# Editing a nanobody against an SGNH hydrolase-type esterase

The target is an SGNH hydrolase-type esterase domain-containing protein from an Acidobacteriota bacterium, possibly just one domain of it. The site is formed mainly by two helical stretches and the loops beside them.

Target sequence: MSARPRLAAAPSLGPGSRWPDHLARRLPPGFAVMNVAIAGNRVLNEGNFNAGINALARFDRDVLAQPGVTHVIVMEGINDIGAANAAVDELIAAHRQMVERAHARGLKIYGATLTPYEGAAYFSAEGEAKRKALNQWIRTSGVYDAVIDFEAVVRDPAAPTKIKAEFDSGDHLHPNDAGYKAMGESIDLSLFKPAGS

Starting nanobody, 120 residues: QVKLQQSGGGLVQPGGSLRLSCAASESFISGTLRGWYRQAPGNQRELVATITSRGSTNYADSVKGRFTISRDNAKNTVYLQMNNLEPGDTAVYYCNLESFSGTDPPKNYWGQGTQVTVSS

A model of the two together, with the target as the first chain:
């Protein structure tokens, strides 16, 4: 009996990041989606005590050790940029390491682009330049098995550094329910087909 | 046009040591990711070690504890100190520099390659 596909999603915006729930509703009944988000989570460093262990340090425990995991989606880095002023090469090194670890376990791993955040409390022009550089690397480097372009889904086309007003929870950082639904519905389900079926 | 000039390498007995160097012709305002890769005949190029602009390092499991990557930002140079070399370390070693921009795709620059041969 073959193992059923399971997805581990590591969004950096915390348990309220509802796009994994919206993806899960679209998958076959035997598919399990594990939302391993921590509010305020960083890739490189711990934030305050409520932000938990950084994503890179917990990746093996929280993602790779999940029973039956076959696919991983990573959306991480905005808190490192906004709260910790992380360097882009530090973030990219962490993303490469997560990919390497997933591939060593035979998993598929997909990178999600970071959504816009102009208007958020920790926004800066320097941080925006870093978000753009990380997103450009995610889209173009070929390191991830596929790209999930959440930025394109929720950005305001007239003001691409901002989330569309209809998708903004009001803090300019977290999408609202409509935004999370649009994100979860945007994901190409062919990414979760078993190889060679 | 960024050029990466490698030096070091050669033939060494098992248990020996070598140090590789890689100088970049330019500095970058934004941080760069520097690294060493290797390729044995018939194999894919594999990561050996990386070092970030702030000094964070990562190593392949096969070299951890034996190899040390370092960088001298003033000289735009990265080093790979290879200790306790084994025949399985025989390969052509390539240094890498990856630079990042919000407007352009990331750019990867490669050194010319340096042969390391470990044999009794």
């Amino acid at each position: 009996m073959s193992a059923r596909p399971r997805l581990a999603a590591a969004p950096s915006l915390g348990p309220g990041s509802r796009w994994p729930d919206h993806l899960a509703r679209r998958l076959p009944p035997g598919f399990a989606v594990m939302n391993v988000a921590i509010a305020g989570n960083r890739v490189l460093n711990e934030g305050n005590f409520n932000a938990g262990i950084n994503a890179l340090a917990r990746f093996d425990r929280d993602v790779l050790a999940q029973p039956g995991v076959t696919h991983v989606i990573v959306m991480e880095g905005i808190n490192d940029i906004g709260a910790a002023n992380a360097a882009v090469d530090e973030l990219i090194a962490a993303h490469r390491q997560m990919v390497e670890r997933a591939h060593a376990r035979g998993l598929k791993i997909y990178g999600a682009t970071l959504t816009p955040y102009e208007g958020a409390a920790y926004f800066s022009a320097e941080g925006e330049a870093k978000r753009k550089a990380l997103n450009q690397w995610i889209r173009t480097s070929g390191v991830y098995d596929a790209v999930i372009d959440f930025e394109a889904v929720v950005r305001d086309p007239a003001a691409p550094t901002k989330i569309k007003a209809e998708f903004d929870s009001g803090d300019h950082l977290h999408p609202n329910d409509a935004g999370y639904k649009a994100m979860g519905e945007s994901i190409d389900l062919s990414l979760f087909k078993p190889a060679g079926s | 046009q960024v050029k990466l000039q490698q030096s070091g390498g050669g033939l060494v007995q098992p248990g020996g040591s070598l140090r590789l160097s890689c100088a970049a012709s330019e500095s970058f305002i934004s941080g760069t990711l520097r690294g060493w890769y290797r390729q044995a005949p018939g194999n894919q190029r594999e990561l050996v070690a990386t070092i970030t602009s702030r000094g964070s390092t990562n190593y392949a499991d096969s070299v951890k504890g034996r190899f040390t990557i370092s960088r001298d930002n003033a000289k735009n140079t990265v080093y790979l100190q290879m200790n306790n070399l084994e025949p399985g370390d025989t390969a052509v070693y390539y240094c890498n520099l990856e630079s990042f921009s919000g407007t352009d795709p990331p750019k990867n620059y490669w050194g010319q390659g340096t042969q390391v041969t470990v044999s009794s």

Numbering runs sequentially along each chain, without an antibody scheme. However plausible they look, all structures and binding effects here are computed, not measured.

At the start, the binder's CDR2 loop gathers around the target's D89 and E90. In CDR3, the binder's E98 pairs with target R96, while its F100 rests against target V88, D89, I92 and W137. Each trial makes one edit to the running best, initially this starting design.

## Trial 1: T52D

What happens to binding when the binder carries T52D? It is predicted to deteriorate sharply.

The binder's T52, in CDR2, lies against target E90 and hydrogen-bonds to it. With aspartate, the complex cannot be modelled reliably. The likely trouble is the loss of threonine's particular fit, perhaps compounded by a negative charge beside target D89 and E90.

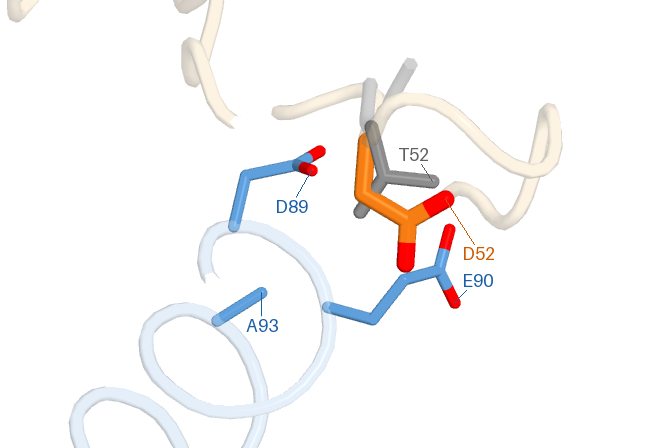
T52D laid onto the earlier pose near target D89, E90 and A93, with the old side chain gray, the new one orange and target residues blue. Dashes in these pictures mark polar contacts in a single prediction; only those that persist from model to model count as bonds in the text.

## Trial 2: P106V

We need a binder at least as good as the running best. Does P106V clear that bar? No, its predicted binding falls short.

The binder's P106, in CDR3, rests on target Q136 and W137, whereas the valine variant has no dependable placement. Valine is also nonpolar, but proline restrains the backbone and often sits well against tryptophan, and either property may be missed.

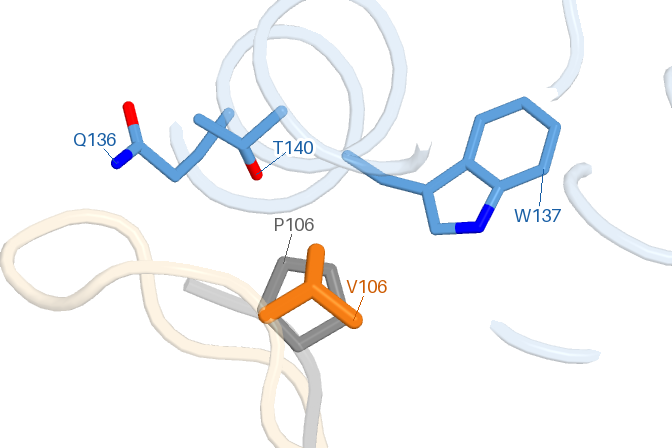
P106V with target Q136, W137 and T140.

## Trial 3: S56T

If we dropped S56T from the panel, would we miss a better binder? No, it is predicted to bind about the same.

Serine and threonine both carry a hydroxyl, and at this CDR2 position both hydrogen-bond to target E90. The binder's T52 also picks up contact with target D89, to no evident benefit. The running best keeps S56.

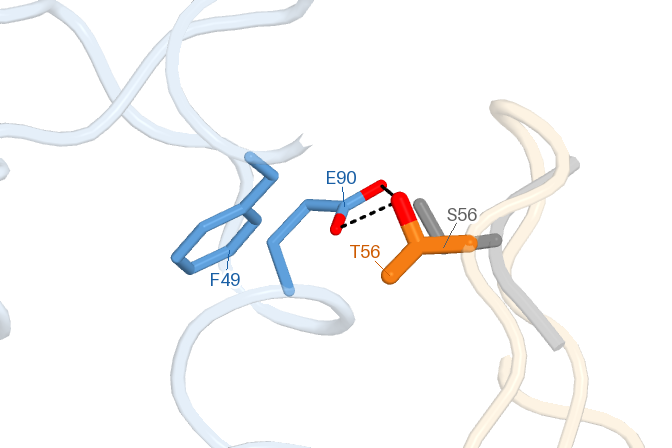
S56T with target F49 and E90.

## Trial 4: S101D

True or false: compared with the running best, S101D changes binding very little. False; predicted binding deteriorates greatly.

The binder's S101, in CDR3, only grazes target A133 and Q136, and the variant yields no trustworthy pose. Such light contacts do not explain the loss. Aspartate might disturb the loop's shape or be costly to shield from water.

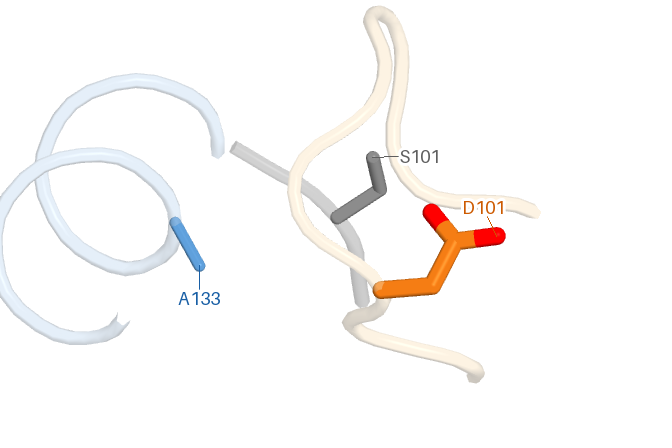
S101D laid onto the earlier pose beside target A133.

## Trial 5: S53E

Would you expect S53E to help the binder engage the target? No, it is expected to hinder engagement.

The binder's S53, in CDR2, hydrogen-bonds to target D89 through both backbone and side chain. Glutamate leaves the docking uncertain, plausibly because it replaces a small hydrogen-bond donor with a longer side chain that D89 would repel.

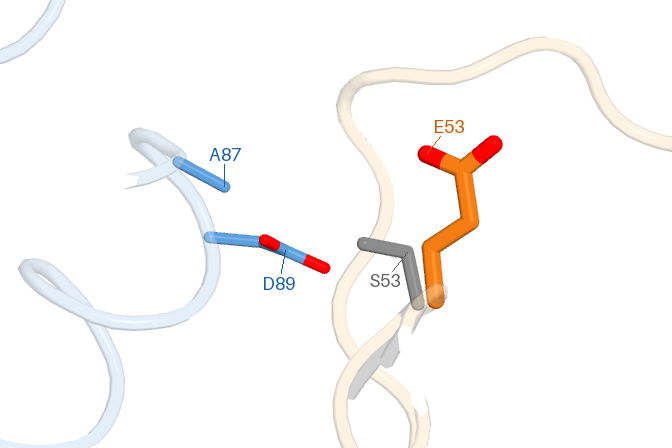
S53E with target A87 and D89.

## Trial 6: E98I

How does E98I alter the interaction between binder and target? The predicted interaction is greatly diminished.

The binder's E98 forms a salt bridge with target R96 and a hydrogen bond with target W137. Isoleucine can make neither, and no convincing complex emerges. This pair of target residues appears to need a carboxylate partner.

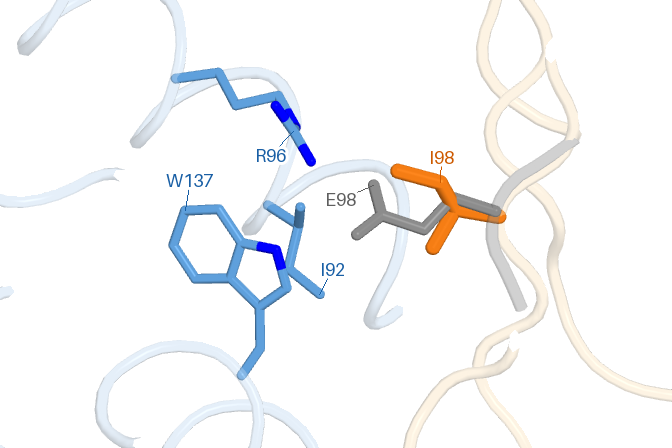
E98I laid onto the earlier pose among target I92, R96 and W137.

## Trial 7: D104Q

What does D104Q do to binding? Binding probably improves.

At this CDR3 position, aspartate and glutamine alike merely brush target Q136, and the binder's P106 loses its contact with that residue. The contacts therefore do not account for the gain, though removing a negative charge may suit the loop or its surroundings. D104Q is carried forward.

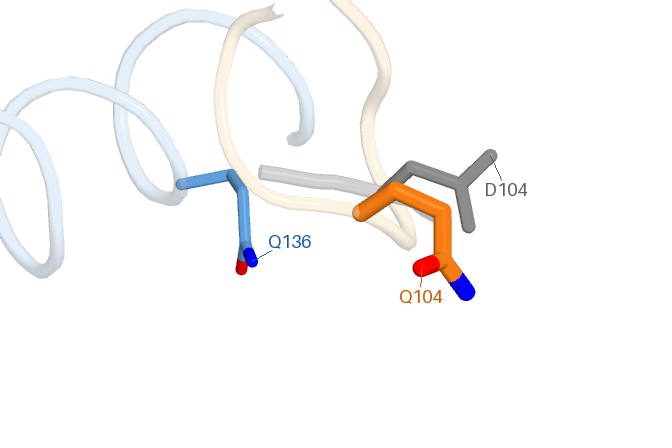
D104Q beside target Q136.

## Trial 8: N58F

Does N58F at least equal the running best? Yes, and it is predicted to surpass it.

The binder's N58, in CDR2, touches target Q97 and hydrogen-bonds to target E100. Phenylalanine instead settles against target L56, A93 and A94, suggesting that this area welcomes a less polar side chain.

Elsewhere, the binder's framework Y37 gains a hydrogen bond to target R96 and its P106 reaches target T140, while its F100 loses contact with target W137. The benefit may thus extend beyond the ring itself. N58F joins D104Q in the running best.

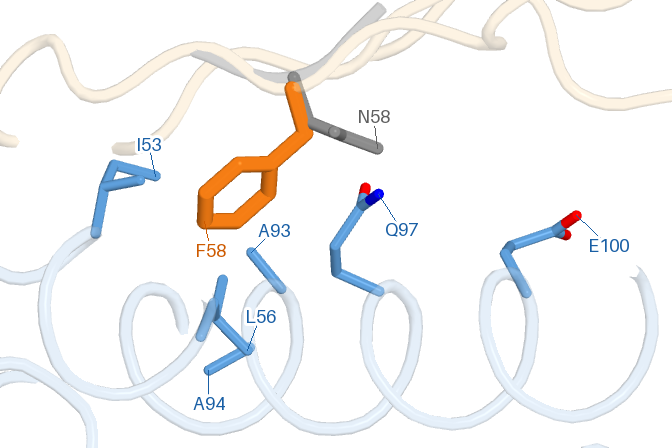
N58F with target I53, L56, A93, A94, Q97 and E100.

## Trial 9: T32G

Would leaving out T32G mean passing over a better binder? No, computed binding is about the same.

The binder's T32, in CDR1, makes only glancing contact with target D89, as does glycine. The side chain seems to contribute little, and the edit is not kept.

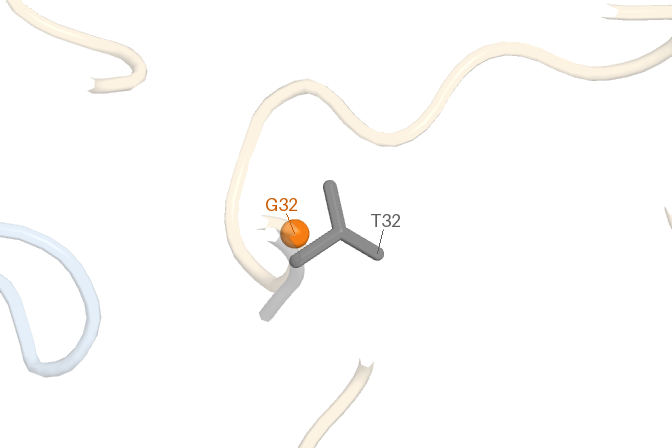
T32G, with no target residue close enough to be drawn.

## Trial 10: L33Y

True or false: L33Y makes little difference to binding. False; the prediction is much weaker binding.

The binder's L33, also in CDR1, nestles against target D89, I92 and A93. With tyrosine, the binder finds no reliable position. A long, rigid ring tipped with a hydroxyl probably fits poorly in a nonpolar space that suits leucine.

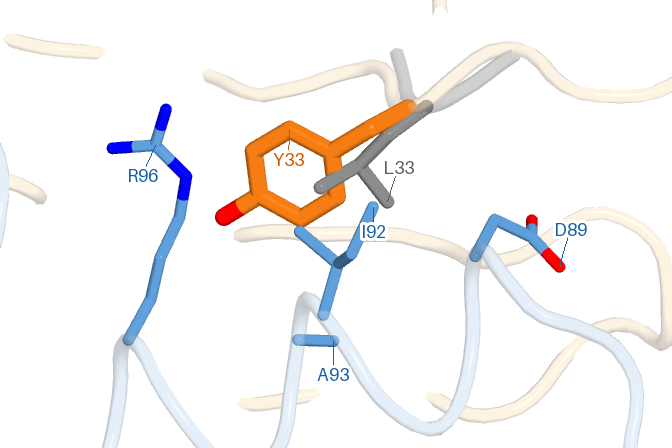
L33Y with target D89, I92, A93 and R96.

## Trial 11: T52R

Should T52R help the binder engage the target? No, it is expected to hinder engagement severely.

In the running best, the binder's T52 sits against target D89 and E90. Arginine offers these acids the opposite charge, yet the complex cannot be placed with confidence. Since aspartate also fares badly, fit probably matters more here than charge.

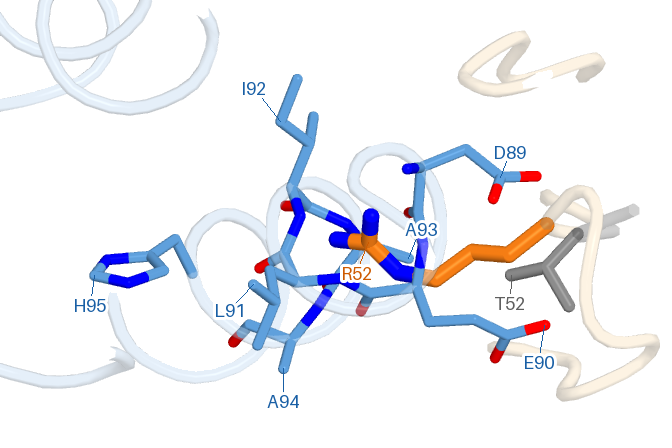
T52R laid onto the earlier pose along the target helix from D89 to H95.

## Trial 12: T52N

How does T52N change the interaction? It is predicted to diminish it greatly.

Asparagine is neutral, polar and only a little larger than threonine, but no dependable pose replaces the binder's contacts with target D89 and E90. The position seems sensitive to shape: a flat amide is no substitute for threonine's compact branch of hydroxyl and methyl.

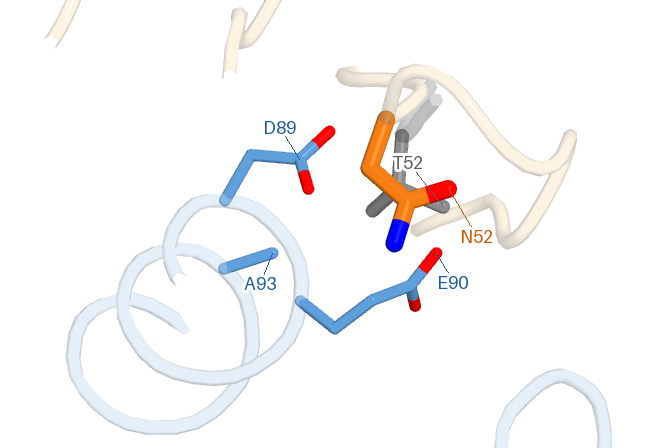
T52N laid onto the earlier pose near target D89, E90 and A93.

## Trial 13: E98R

What happens to binding when the binder carries E98R? It probably deteriorates a great deal.

Arginine removes the carboxylate that engages target R96 and W137, and would bring a positive charge up to R96. The pose is again unresolved. Isoleucine's similar result suggests that losing the carboxylate is damaging even without repulsion.

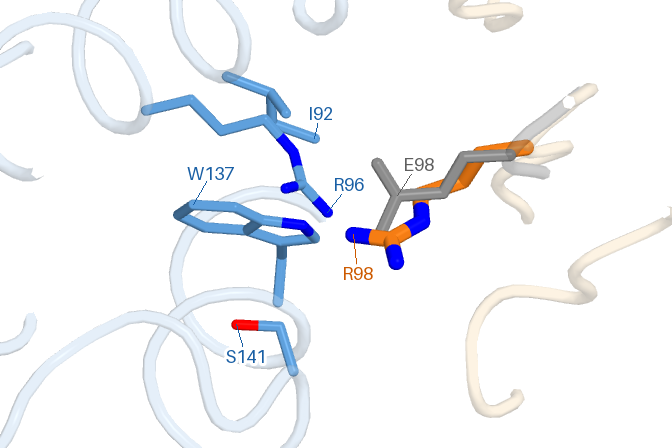
E98R laid onto the earlier pose among target I92, R96, W137 and S141.

## Trial 14: G102P

With the running best as the bar, does G102P clear it? Yes, it exceeds it in predicted binding.

The binder's G102, in CDR3, only skims target K132, A133 and Q136. Proline presses against target A129 and K132, and may also steady the loop in a useful shape.

The binder's T103 gains a backbone hydrogen bond to target Q136, and its F100 returns to target W137. These gains seem to outweigh the contacts lost between binder F58 and target A94, and between binder P106 and target T140 and S141. G102P is carried forward with D104Q/N58F.

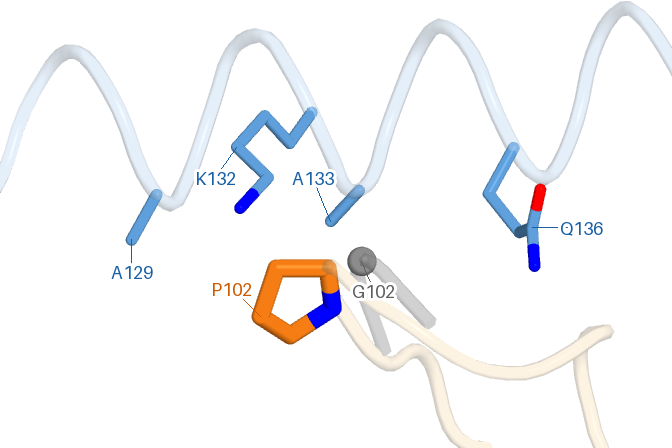
G102P with target A129, K132, A133 and Q136.

## Trial 15: F58Y

Would we lose a better binder by setting F58Y aside? No, it is expected to bind about equally well.

In the current model, the binder's F58 lies against target Q97 and E100. Tyrosine contacts target L56, A93 and Q97. The area apparently accommodates either ring, with no clear use for the added hydroxyl, so F58 stays.

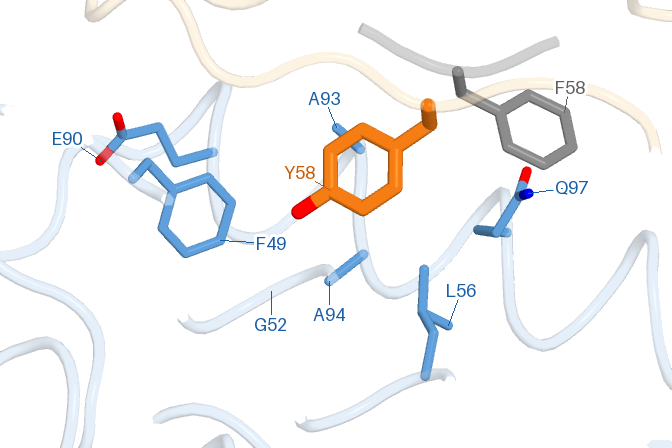
F58Y with surrounding target residues, including L56, A93 and Q97.

## Trial 16: T52K

True or false: T52K leaves binding nearly unchanged. False; predicted binding falls steeply.

The binder's T52 touches target D89 and E90 and hydrogen-bonds to E90. Lysine lies against target E90 and A93 without that bond, and the pose shifts. The binder's R54 loses its backbone partner, target N85, and its contact with target A87, while its S56 lets go of target E90. The long side chain seems to dislodge CDR2 from its seat.

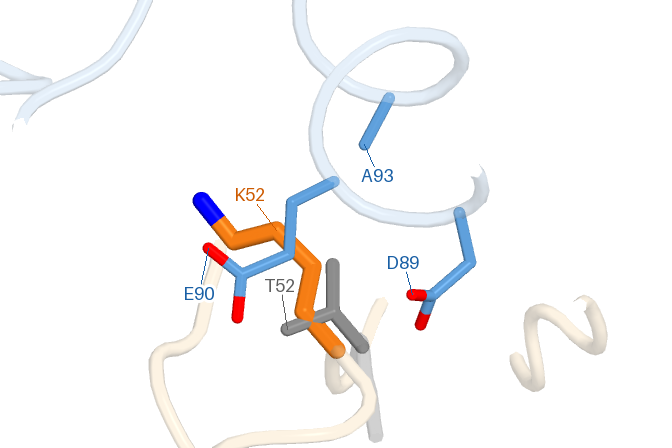
T52K with target D89, E90 and A93.

## Trial 17: F58P

Would you expect F58P to help engagement? No, engagement seems unaffected in the prediction.

Proline keeps phenylalanine's contact with target Q97 but not with target E100. The binder's T52 and S56 lose their hydrogen bonds to target E90, its F100 leaves target W137, and its E46 comes close to the like-charged target E100. Meanwhile, its L33 gains contact with target D89 and I92.

These contacts do not readily explain a level result, but an aromatic ring is evidently not required. The running best retains F58.

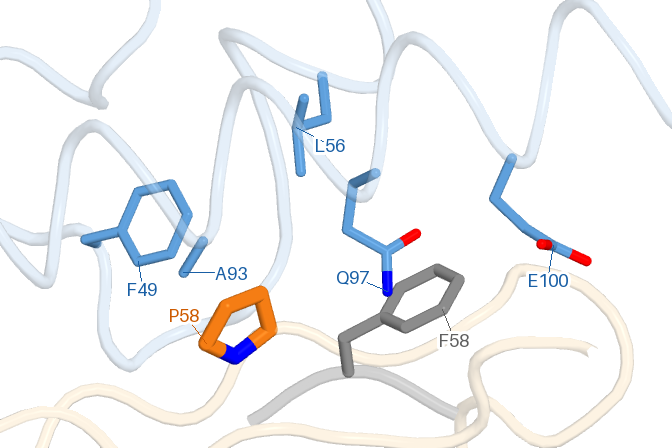
F58P with target F49, L56, A93, Q97 and E100.

## Trial 18: T52W

How does T52W alter the interaction with the target? The computed interaction is far weaker.

Tryptophan puts a bulky double ring where the binder's threonine fits against target D89 and E90 and hydrogen-bonds to E90. No credible pose results. As with the other replacements here, a poor fit against the helix is the likeliest cause.

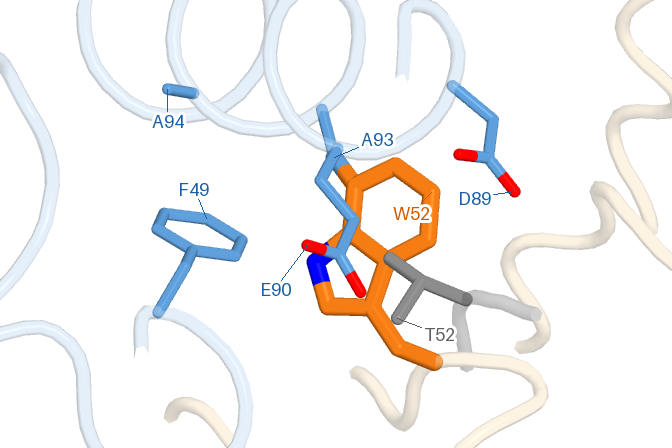
T52W with target F49, D89, E90, A93 and A94.

## The resulting design

The best design overall carries N58F/G102P/D104Q. It is predicted to bind far better than the starting nanobody, and its interface is modelled with confidence.

Final sequence: QVKLQQSGGGLVQPGGSLRLSCAASESFISGTLRGWYRQAPGNQRELVATITSRGSTFYADSVKGRFTISRDNAKNTVYLQMNNLEPGDTAVYYCNLESFSPTQPPKNYWGQGTQVTVSS

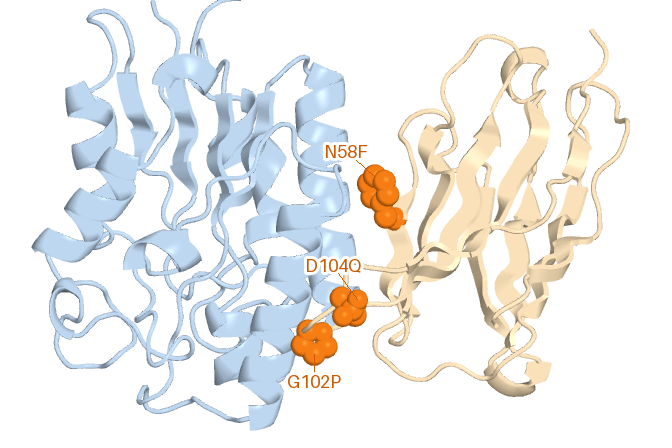
The whole final complex, with the target pale blue, the binder pale orange and the side chains changed by N58F/G102P/D104Q as orange spheres.

## What does this target want from a binder?

Opposite target D89 and E90, the predictions favor small hydroxyl side chains in CDR2: threonine at 52, serine at 53, and serine or threonine at 56. The binder's R54 extends this patch to target N85 and A87.

Opposite target R96 and W137, they favor glutamate at binder position 98, with Y37 also hydrogen-bonding to R96. Nonpolar contact comes from the binder's L33, against target A93, and its F100, against target V88, D89, I92 and W137.

At binder position 58, phenylalanine is favored over asparagine, and tyrosine or proline does about as well. In CDR3, the models prefer proline at 102, against target A129 and K132, proline at 106, against target W137, and glutamine over aspartate at 104. Binder position 32 tolerates losing its side chain.

The predictions argue against replacing the binder's T52, even with a positive charge that looks complementary, and against removing the carboxylate at 98. They also disfavor tyrosine at 33, valine at 106, and new acids at 53 or 101. Overall, they favor preserving the close-fitting polar anchors and seeking gains at the positions around them.